Researcher: The target is glycine cleavage system H protein: MSYVPDNLKYTESHEWIEILDNGNIRVGITEHAQSALGDIVFVELPEEESYAAGDDCGVVESVKTASDIYAPISGTIVAVNDALEDSPELINESPYDDGWIFEMEIEDEDDLEDLLSSDEYKNSIEEDQDEDEDE

The starting antibody Fv, with chains H: and L: each numbered sequentially, is: VH: EVQLVQSGAEVKKPGSSVKVSCKASGGNFSKSAISWVRQAPGQGLEWMGGILIKYDLTNYAQKFQGRVTITADESTSTAYMELSSLRSEDTAVYYCARSKGPLVGTFDSWGQGTLVTVSS VL: NFMLTQPHSVSESPGKTVTISCTRSSGENIGSRVYWYQQRPGSAPTTVIYRGNNRPSGVPDRFSGSIDSSSNSASLTISGLKTEDEADYYCQSVDFSQKVIVFGGGTKLTVL

Structure prediction before any mutation:
Amino acid sequence: MSYVPDNLKYTESHEWIEILDNGNIRVGITEHAQSALGDIVFVELPEEESYAAGDDCGVVESVKTASDIYAPISGTIVAVNDALEDSPELINESPYDDGWIFEMEIEDEDDLEDLLSSDEYKNSIEEDQDEDEDE
Amino acid sequence: EVQLVQSGAEVKKPGSSVKVSCKASGGNFSKSAISWVRQAPGQGLEWMGGILIKYDLTNYAQKFQGRVTITADESTSTAYMELSSLRSEDTAVYYCARSKGPLVGTFDSWGQGTLVTVSS
Amino acid sequence: NFMLTQPHSVSESPGKTVTISCTRSSGENIGSRVYWYQQRPGSAPTTVIYRGNNRPSGVPDRFSGSIDSSSNSASLTISGLKTEDEADYYCQSVDFSQKVIVFGGGTKLTVL
């Protein structure tokens, strides 16, 4: 089972969310997601614009596949991790720290209650693995 | 800025093969993906396939699967596309194009194009 | 694979606005994974819009992109048309499951 920090929030699409002291959020992809993708070779970083929850805002490409990155809640992206332009492998090496992807100013703090806890996310990962042959 | 220079125009007979080269200068060749895109006279752009250089990993459009081979030589910073069993419908300008990712198609550099004419 | 359908041609007068559509044929959402290229006669294409609505540096702000999820389509809008905008325009997207890049059929823009 992949490492899932207890102090973060999660999505079913494998984003992690750190709530920052200023009320903004920091977002990346989980250890589980980066392991499943394999060696990451390119990140198409989000533009600093407004997004609705569930909007795709970027892409992570690996040697095996590509996956969209989704805005976890409605808000405005106010910063991106420019280091990923030259060092996309930071997502593999340090998914919860140097591999962060963007920061977002959120519209409504109540929307944070819709995010998964670490335990809910762990259960989501285990259910997906148990049901791989279900399509 | 990456610059891509392709080999010169070729005239081929049906049933033969053609191999077009694409030499890169500037940038980091080994961290690049190189795609090949063709354009028949008066027609649109058609992606044929691409290679992720560092991993020697290729993807081909289904239409060309089995007829196209894309390779790269890091020592000369050159990518190649070989198309076999040529038909008159293969008459086109063949472009190489560079991107940082293998599938996300922000092509930031294009070669000048290579006209391949297939006639009997 | 899916297909991307564009009108074959569009025309409009200088100073006016034109919109070129790009419709994805299969059931998956088009999302924001749409790129637009301009190709002048005798030249290689150049990017004018990436990822739905973003302009590369140096592309005038009269070029804009949009996504309409309900019609599974993207659009390129060119306002304040100039004669230099006369070109072929291609949309492009990706099929992650098939690992292929797909171009639309292209649209010839004539500025009369």

Modeller: All structures and outcomes here are computed predictions rather than measurements, and real binding may differ.

Researcher: Would you expect H:Val104Ser + L:Ser32Arg to loosen the binder's hold?

Modeller: No, the predicted hold tightens, and this variant becomes the baseline. In CDR-H3, H:Ser104 gives up valine's contact with target Phe42 but adds a side-chain hydrogen bond to Glu61 alongside the backbone one. In CDR-L1, L:Ser32 bonds only to target Asp56, whereas arginine also lies against Tyr51 and forms salt bridges with Glu49 and Asp55. Both substitutions seem suited to this acidic surface, so neither gets sole credit.

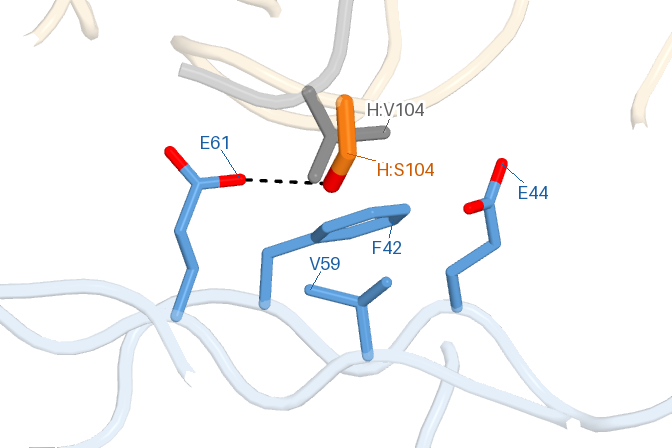
H:Val104Ser, with the old side chain gray, the new one orange, and target Phe42, Glu44, Val59 and Glu61 blue. Dashes in these pictures mark polar contacts in a single prediction; the text follows the consensus of the predictions, so the two can differ.

Researcher: Would one anticipate L:Asn54Arg binding less well than the baseline?

Modeller: Yes, weaker binding is anticipated. This CDR-L2 residue leaves target Glu47 to pair with Glu49 and rest against Tyr51, while L:Arg32 loses its own Tyr51 contact. The two arginines may be competing for one patch.

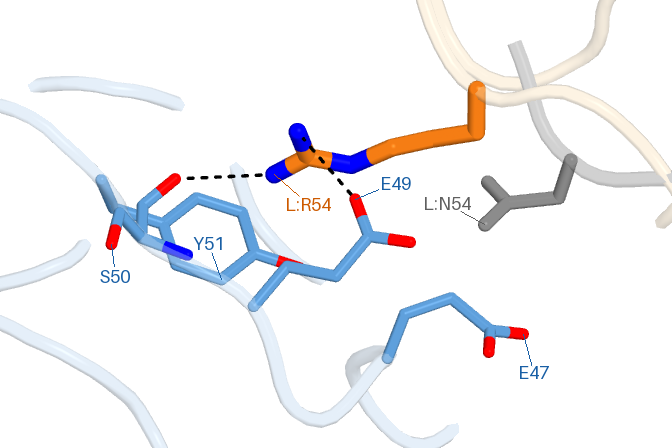
L:Asn54Arg beside target Glu47, Glu49, Ser50 and Tyr51.

Researcher: Claim: H:Gly105Val + L:Phe96Trp makes a better binder. Agree or disagree?

Modeller: Disagree; it is predicted to bind worse. H:Val105 loses glycine's backbone hydrogen bond to target Glu44. In CDR-L3, tryptophan keeps phenylalanine's contacts with target Val59 and Ala66 but not Ser67. The H:Ser104 side chain also lets go of target Glu61, so added bulk at either site may disturb the fit.

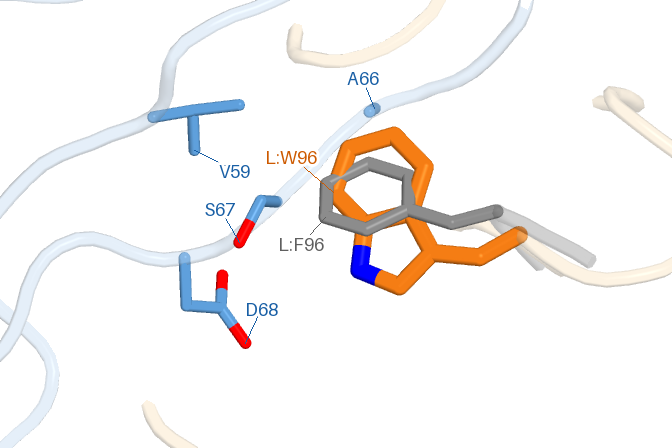
L:Phe96Trp beside target Val59, Ala66, Ser67 and Asp68.

Researcher: Should H:Lys100Glu + H:Ser104Pro loosen the hold?

Modeller: Yes, the modelled hold loosens. Proline has neither a backbone NH nor a hydroxyl, and both of serine's hydrogen bonds to target Glu61 disappear. H:Glu100 touches target Phe42 as lysine does, but brings negative charge to an acidic surface. Either could contribute.

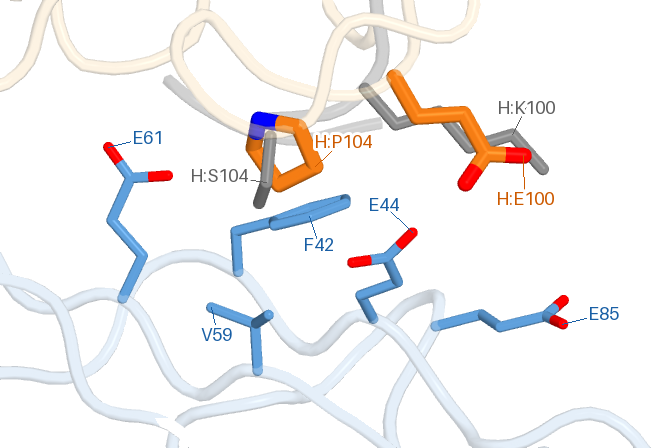
H:Ser104Pro and H:Lys100Glu with target Phe42, Glu44, Val59, Glu61 and Glu85.

Researcher: Would one anticipate weaker binding from H:Gly101Ser + L:Lys99Pro?

Modeller: No, comparable binding is anticipated, and the baseline stays. Where glycine only grazes the target, H:Ser101 meets Phe42 and hydrogen-bonds to Glu61. L:Pro99, however, loses lysine's bond to the backbone of target Lys64. The gains and losses may cancel.

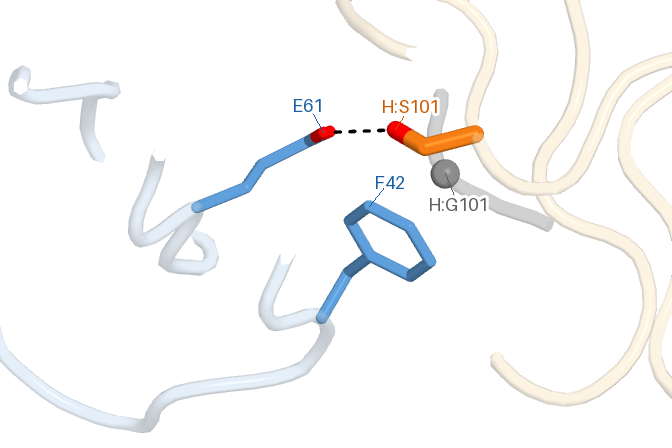
H:Gly101Ser beside target Phe42 and Glu61.

Researcher: Claim: H:Leu103Tyr + H:Gly105Ser beats the baseline. Do you agree?

Modeller: I disagree; predicted binding is far worse. Tyrosine keeps leucine's contacts with target Glu61 and also reaches Thr65 and Ala66. But H:Ser105 loses the backbone bond to target Glu44, and two salt bridges go: H:Lys31 to target Asp86, and L:Arg32 to target Asp55. Accommodating the larger residues may shift the wider interface.

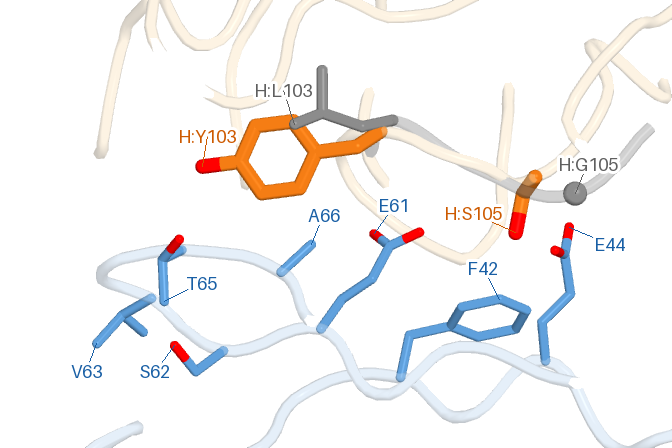
H:Leu103Tyr and H:Gly105Ser with target Phe42, Glu44, Glu61, Thr65 and Ala66.

Researcher: Would you expect H:Gly101His + H:Ser104Tyr to weaken the grip?

Modeller: Yes, it is expected to weaken. Histidine turns glycine's faint contact with target Phe42 and Glu61 into packing, with a hydrogen bond to Glu61. H:Tyr104 spreads over target Phe42, Val59, Glu61 and Ala66, but forfeits both of serine's bonds to Glu61. Broader contact may be a poor exchange for those bonds.

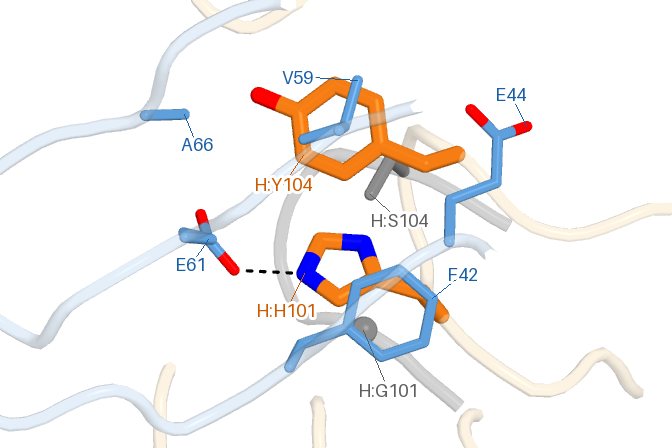
H:Ser104Tyr and H:Gly101His with target Phe42, Glu44, Val59, Glu61 and Ala66.

Researcher: Would one anticipate L:Val94Ser binding less well?

Modeller: No; one would anticipate better binding, and it joins the baseline. Neither valine nor serine at this CDR-L3 position makes a lasting contact with the target, so the contacts don't explain the gain.

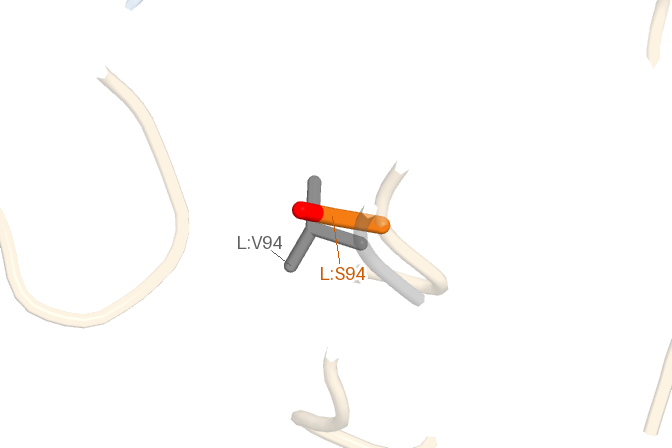
L:Val94Ser, with no target residue near enough to be drawn.

Researcher: Claim: H:Pro102Leu + H:Thr106His improves binding. Agree or disagree?

Modeller: Agree, it is predicted to bind better, and both substitutions carry forward. Proline only rests against target Glu61, whereas H:Leu102 makes a backbone hydrogen bond to it, plausibly using the NH that proline lacks. Position H:106 has no stable target contact before or after, though an indirect contribution remains possible.

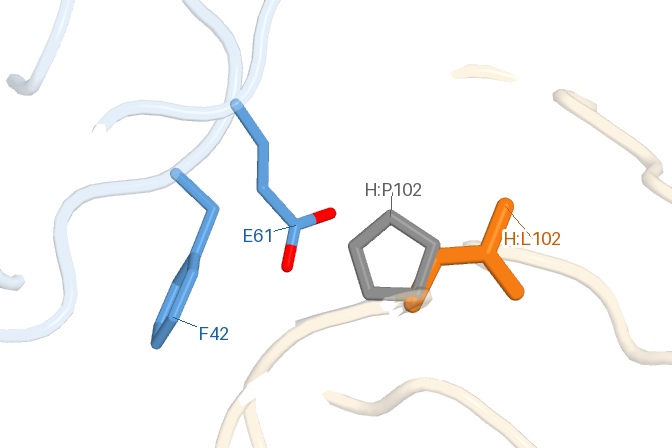
H:Pro102Leu beside target Phe42 and Glu61.

Researcher: Would you expect L:Arg32His + L:Phe96Tyr to loosen the hold?

Modeller: Yes, the computed hold loosens. L:Tyr96 keeps the ring's packing and adds a hydrogen bond to target Asp68. L:His32, shorter and mostly uncharged, stays on target Asp56 but loses the salt bridges to Glu49 and Asp55 and the Tyr51 contact. Those losses probably outweigh the new bond.

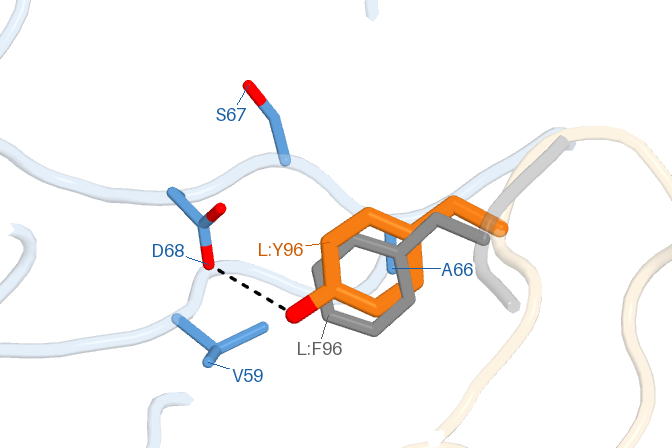
L:Phe96Tyr beside target Val59, Ala66, Ser67 and Asp68.

Researcher: Would one anticipate H:Gly105Asn + L:Arg33Tyr falling below the baseline?

Modeller: Yes, far weaker binding is anticipated. H:Asn105 meets target Phe42, where glycine only brushes Glu44. L:Tyr33 contacts target Glu44 and the strand from Cys57 to Val59, but gives up arginine's salt bridge to Asp68 and backbone bond to Asp56. Lost charge pairing may matter, although the two substitutions can't be separated.

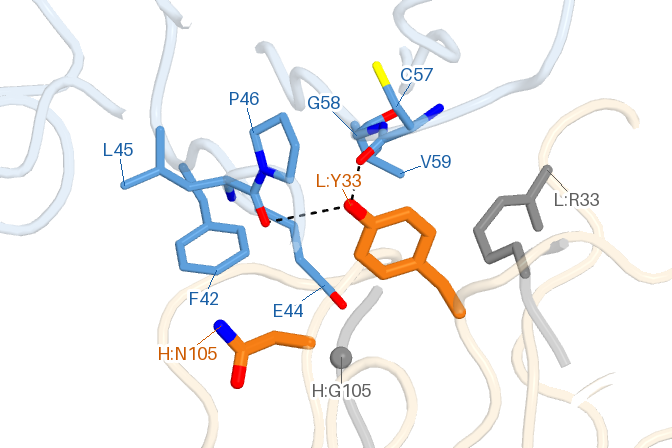
L:Arg33Tyr and H:Gly105Asn with target Phe42, Glu44, Cys57, Gly58 and Val59.

Researcher: Claim: H:Leu57Met + H:Leu103Asp is a better binder. Do you agree?

Modeller: I disagree; it is modelled as binding worse. In CDR-H2, methionine firms up leucine's marginal contacts with target Val41 and Val63. H:Asp103 keeps the backbone bond to target Glu61 but puts a negative charge beside it, and H:Ser104 loses its side-chain bond there. Repulsion is a likely cause.

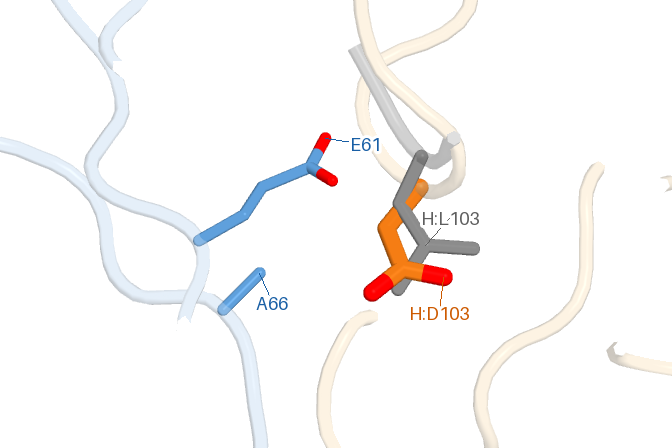
H:Leu103Asp beside target Glu61 and Ala66.

Researcher: Should H:Leu52Tyr + L:Arg32Ile loosen the hold?

Modeller: Yes, it is predicted to loosen. H:Tyr52 stays against target Val41 and adds a hydrogen bond to its backbone. L:Ile32 retains the backbone bond to target Asp56 but cannot form the salt bridges to Glu49 and Asp55. Both variants that replace this arginine fare worse, suggesting that its charge and reach matter.

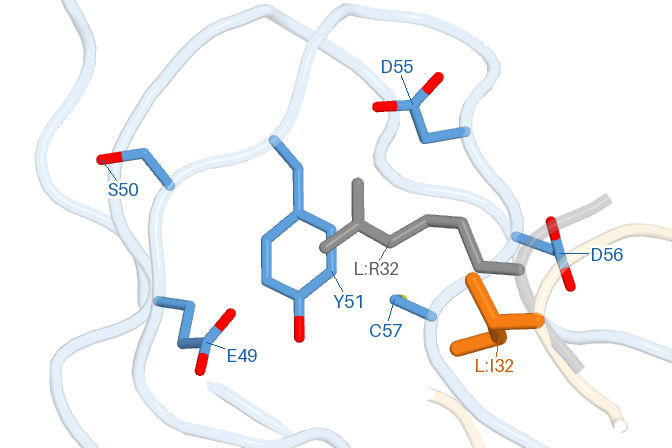
L:Arg32Ile beside target Glu49, Tyr51, Asp55, Asp56 and Cys57.

Researcher: Would one anticipate weaker binding from L:Tyr35Phe?

Modeller: No, comparable binding is anticipated, and the baseline keeps tyrosine. Removing the hydroxyl from this CDR-L1 residue removes its hydrogen bond to target Glu44, so that bond appears dispensable.

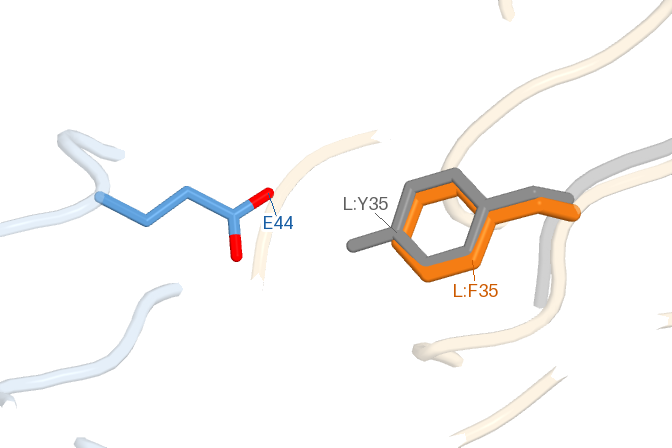
L:Tyr35Phe beside target Glu44.

Researcher: Claim: L:Asn54Lys binds better than the baseline. Agree or disagree?

Modeller: Disagree; predicted binding is about equal, so asparagine stays. Lysine keeps the contact with target Glu47 and turns a hydrogen bond to Glu49 into a salt bridge. With L:Arg32 already pairing with that glutamate, another positive charge may add little.

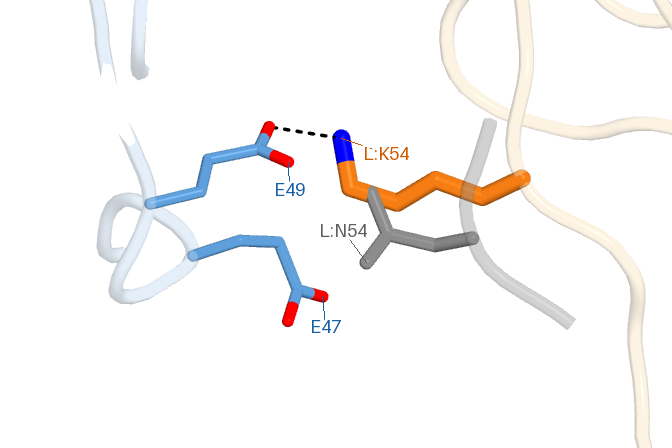
L:Asn54Lys beside target Glu47 and Glu49.

Researcher: Would you expect H:Ser104Lys + L:Tyr35His to loosen the hold?

Modeller: Yes, the modelled hold loosens greatly. H:Lys104 forms a salt bridge with target Glu44 but abandons Val59 and both bonds to Glu61. L:His35 loses the bond to target Glu44. Since phenylalanine loses that same bond at little cost, lysine is the likelier culprit.

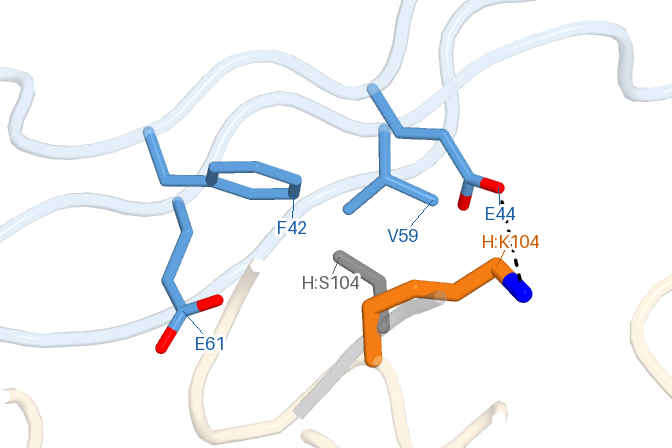
H:Ser104Lys beside target Phe42, Glu44, Val59 and Glu61.

Researcher: Would one anticipate H:Gly105Ser on its own binding less well?

Modeller: No, similar binding is anticipated, and glycine stays. Glycine skims target Glu44, and serine only skims Glu44 and Phe42. This casts suspicion on H:Leu103Tyr for the earlier large drop, but that baseline differs, with a backbone bond at H:Gly105 to lose.

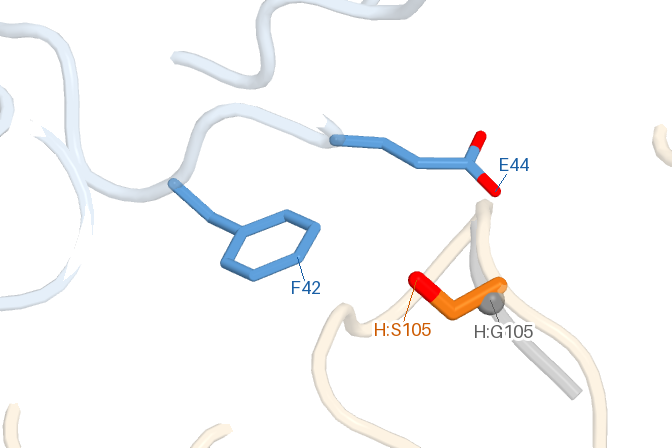
H:Gly105Ser beside target Phe42 and Glu44.

Researcher: Which variant ranks highest overall?

Modeller: The one carrying H:Pro102Leu + H:Val104Ser + H:Thr106His + L:Ser32Arg + L:Val94Ser. It is predicted to bind far better than the start, with a confidently modelled interface. Its sequence is: VH: EVQLVQSGAEVKKPGSSVKVSCKASGGNFSKSAISWVRQAPGQGLEWMGGILIKYDLTNYAQKFQGRVTITADESTSTAYMELSSLRSEDTAVYYCARSKGLLSGHFDSWGQGTLVTVSS VL: NFMLTQPHSVSESPGKTVTISCTRSSGENIGRRVYWYQQRPGSAPTTVIYRGNNRPSGVPDRFSGSIDSSSNSASLTISGLKTEDEADYYCQSSDFSQKVIVFGGGTKLTVL

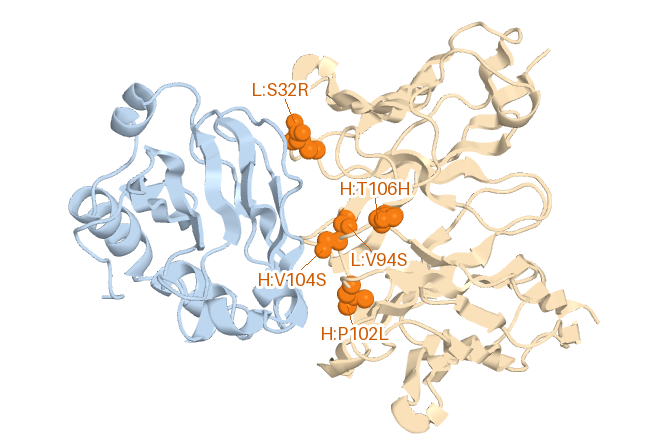
The whole final complex, with the target pale blue, the binder pale orange, and side chains that differ from the start as orange spheres.

Researcher: What does this target want from a binder?

Modeller: The predictions favor a CDR-H3 that gives target Glu61 backbone hydrogen bonds from H:102, H:103 and H:104, with a small serine at H:104 adding its hydroxyl. They also favor long, positive light-chain side chains: L:Arg32 for target Glu49 and Asp55, L:Arg33 for Asp68, and the unvaried L:Arg51 for Glu44 and Asp56. Hydrophobic contacts complete the modelled interface, with H:Leu52 and H:Tyr55 on target Val41 and L:Phe96 on target Val59 and Ala66.

They disfavor variants with proline or bulk at H:104, aspartate or tyrosine at H:103, valine or asparagine at H:105, or replacements for the CDR-L1 arginines, though that evidence comes from paired substitutions. Positive charge needs the right placement, since at L:54 it brings no predicted gain, and extra packing seems a poor trade for the Glu61 bonds or established salt bridges.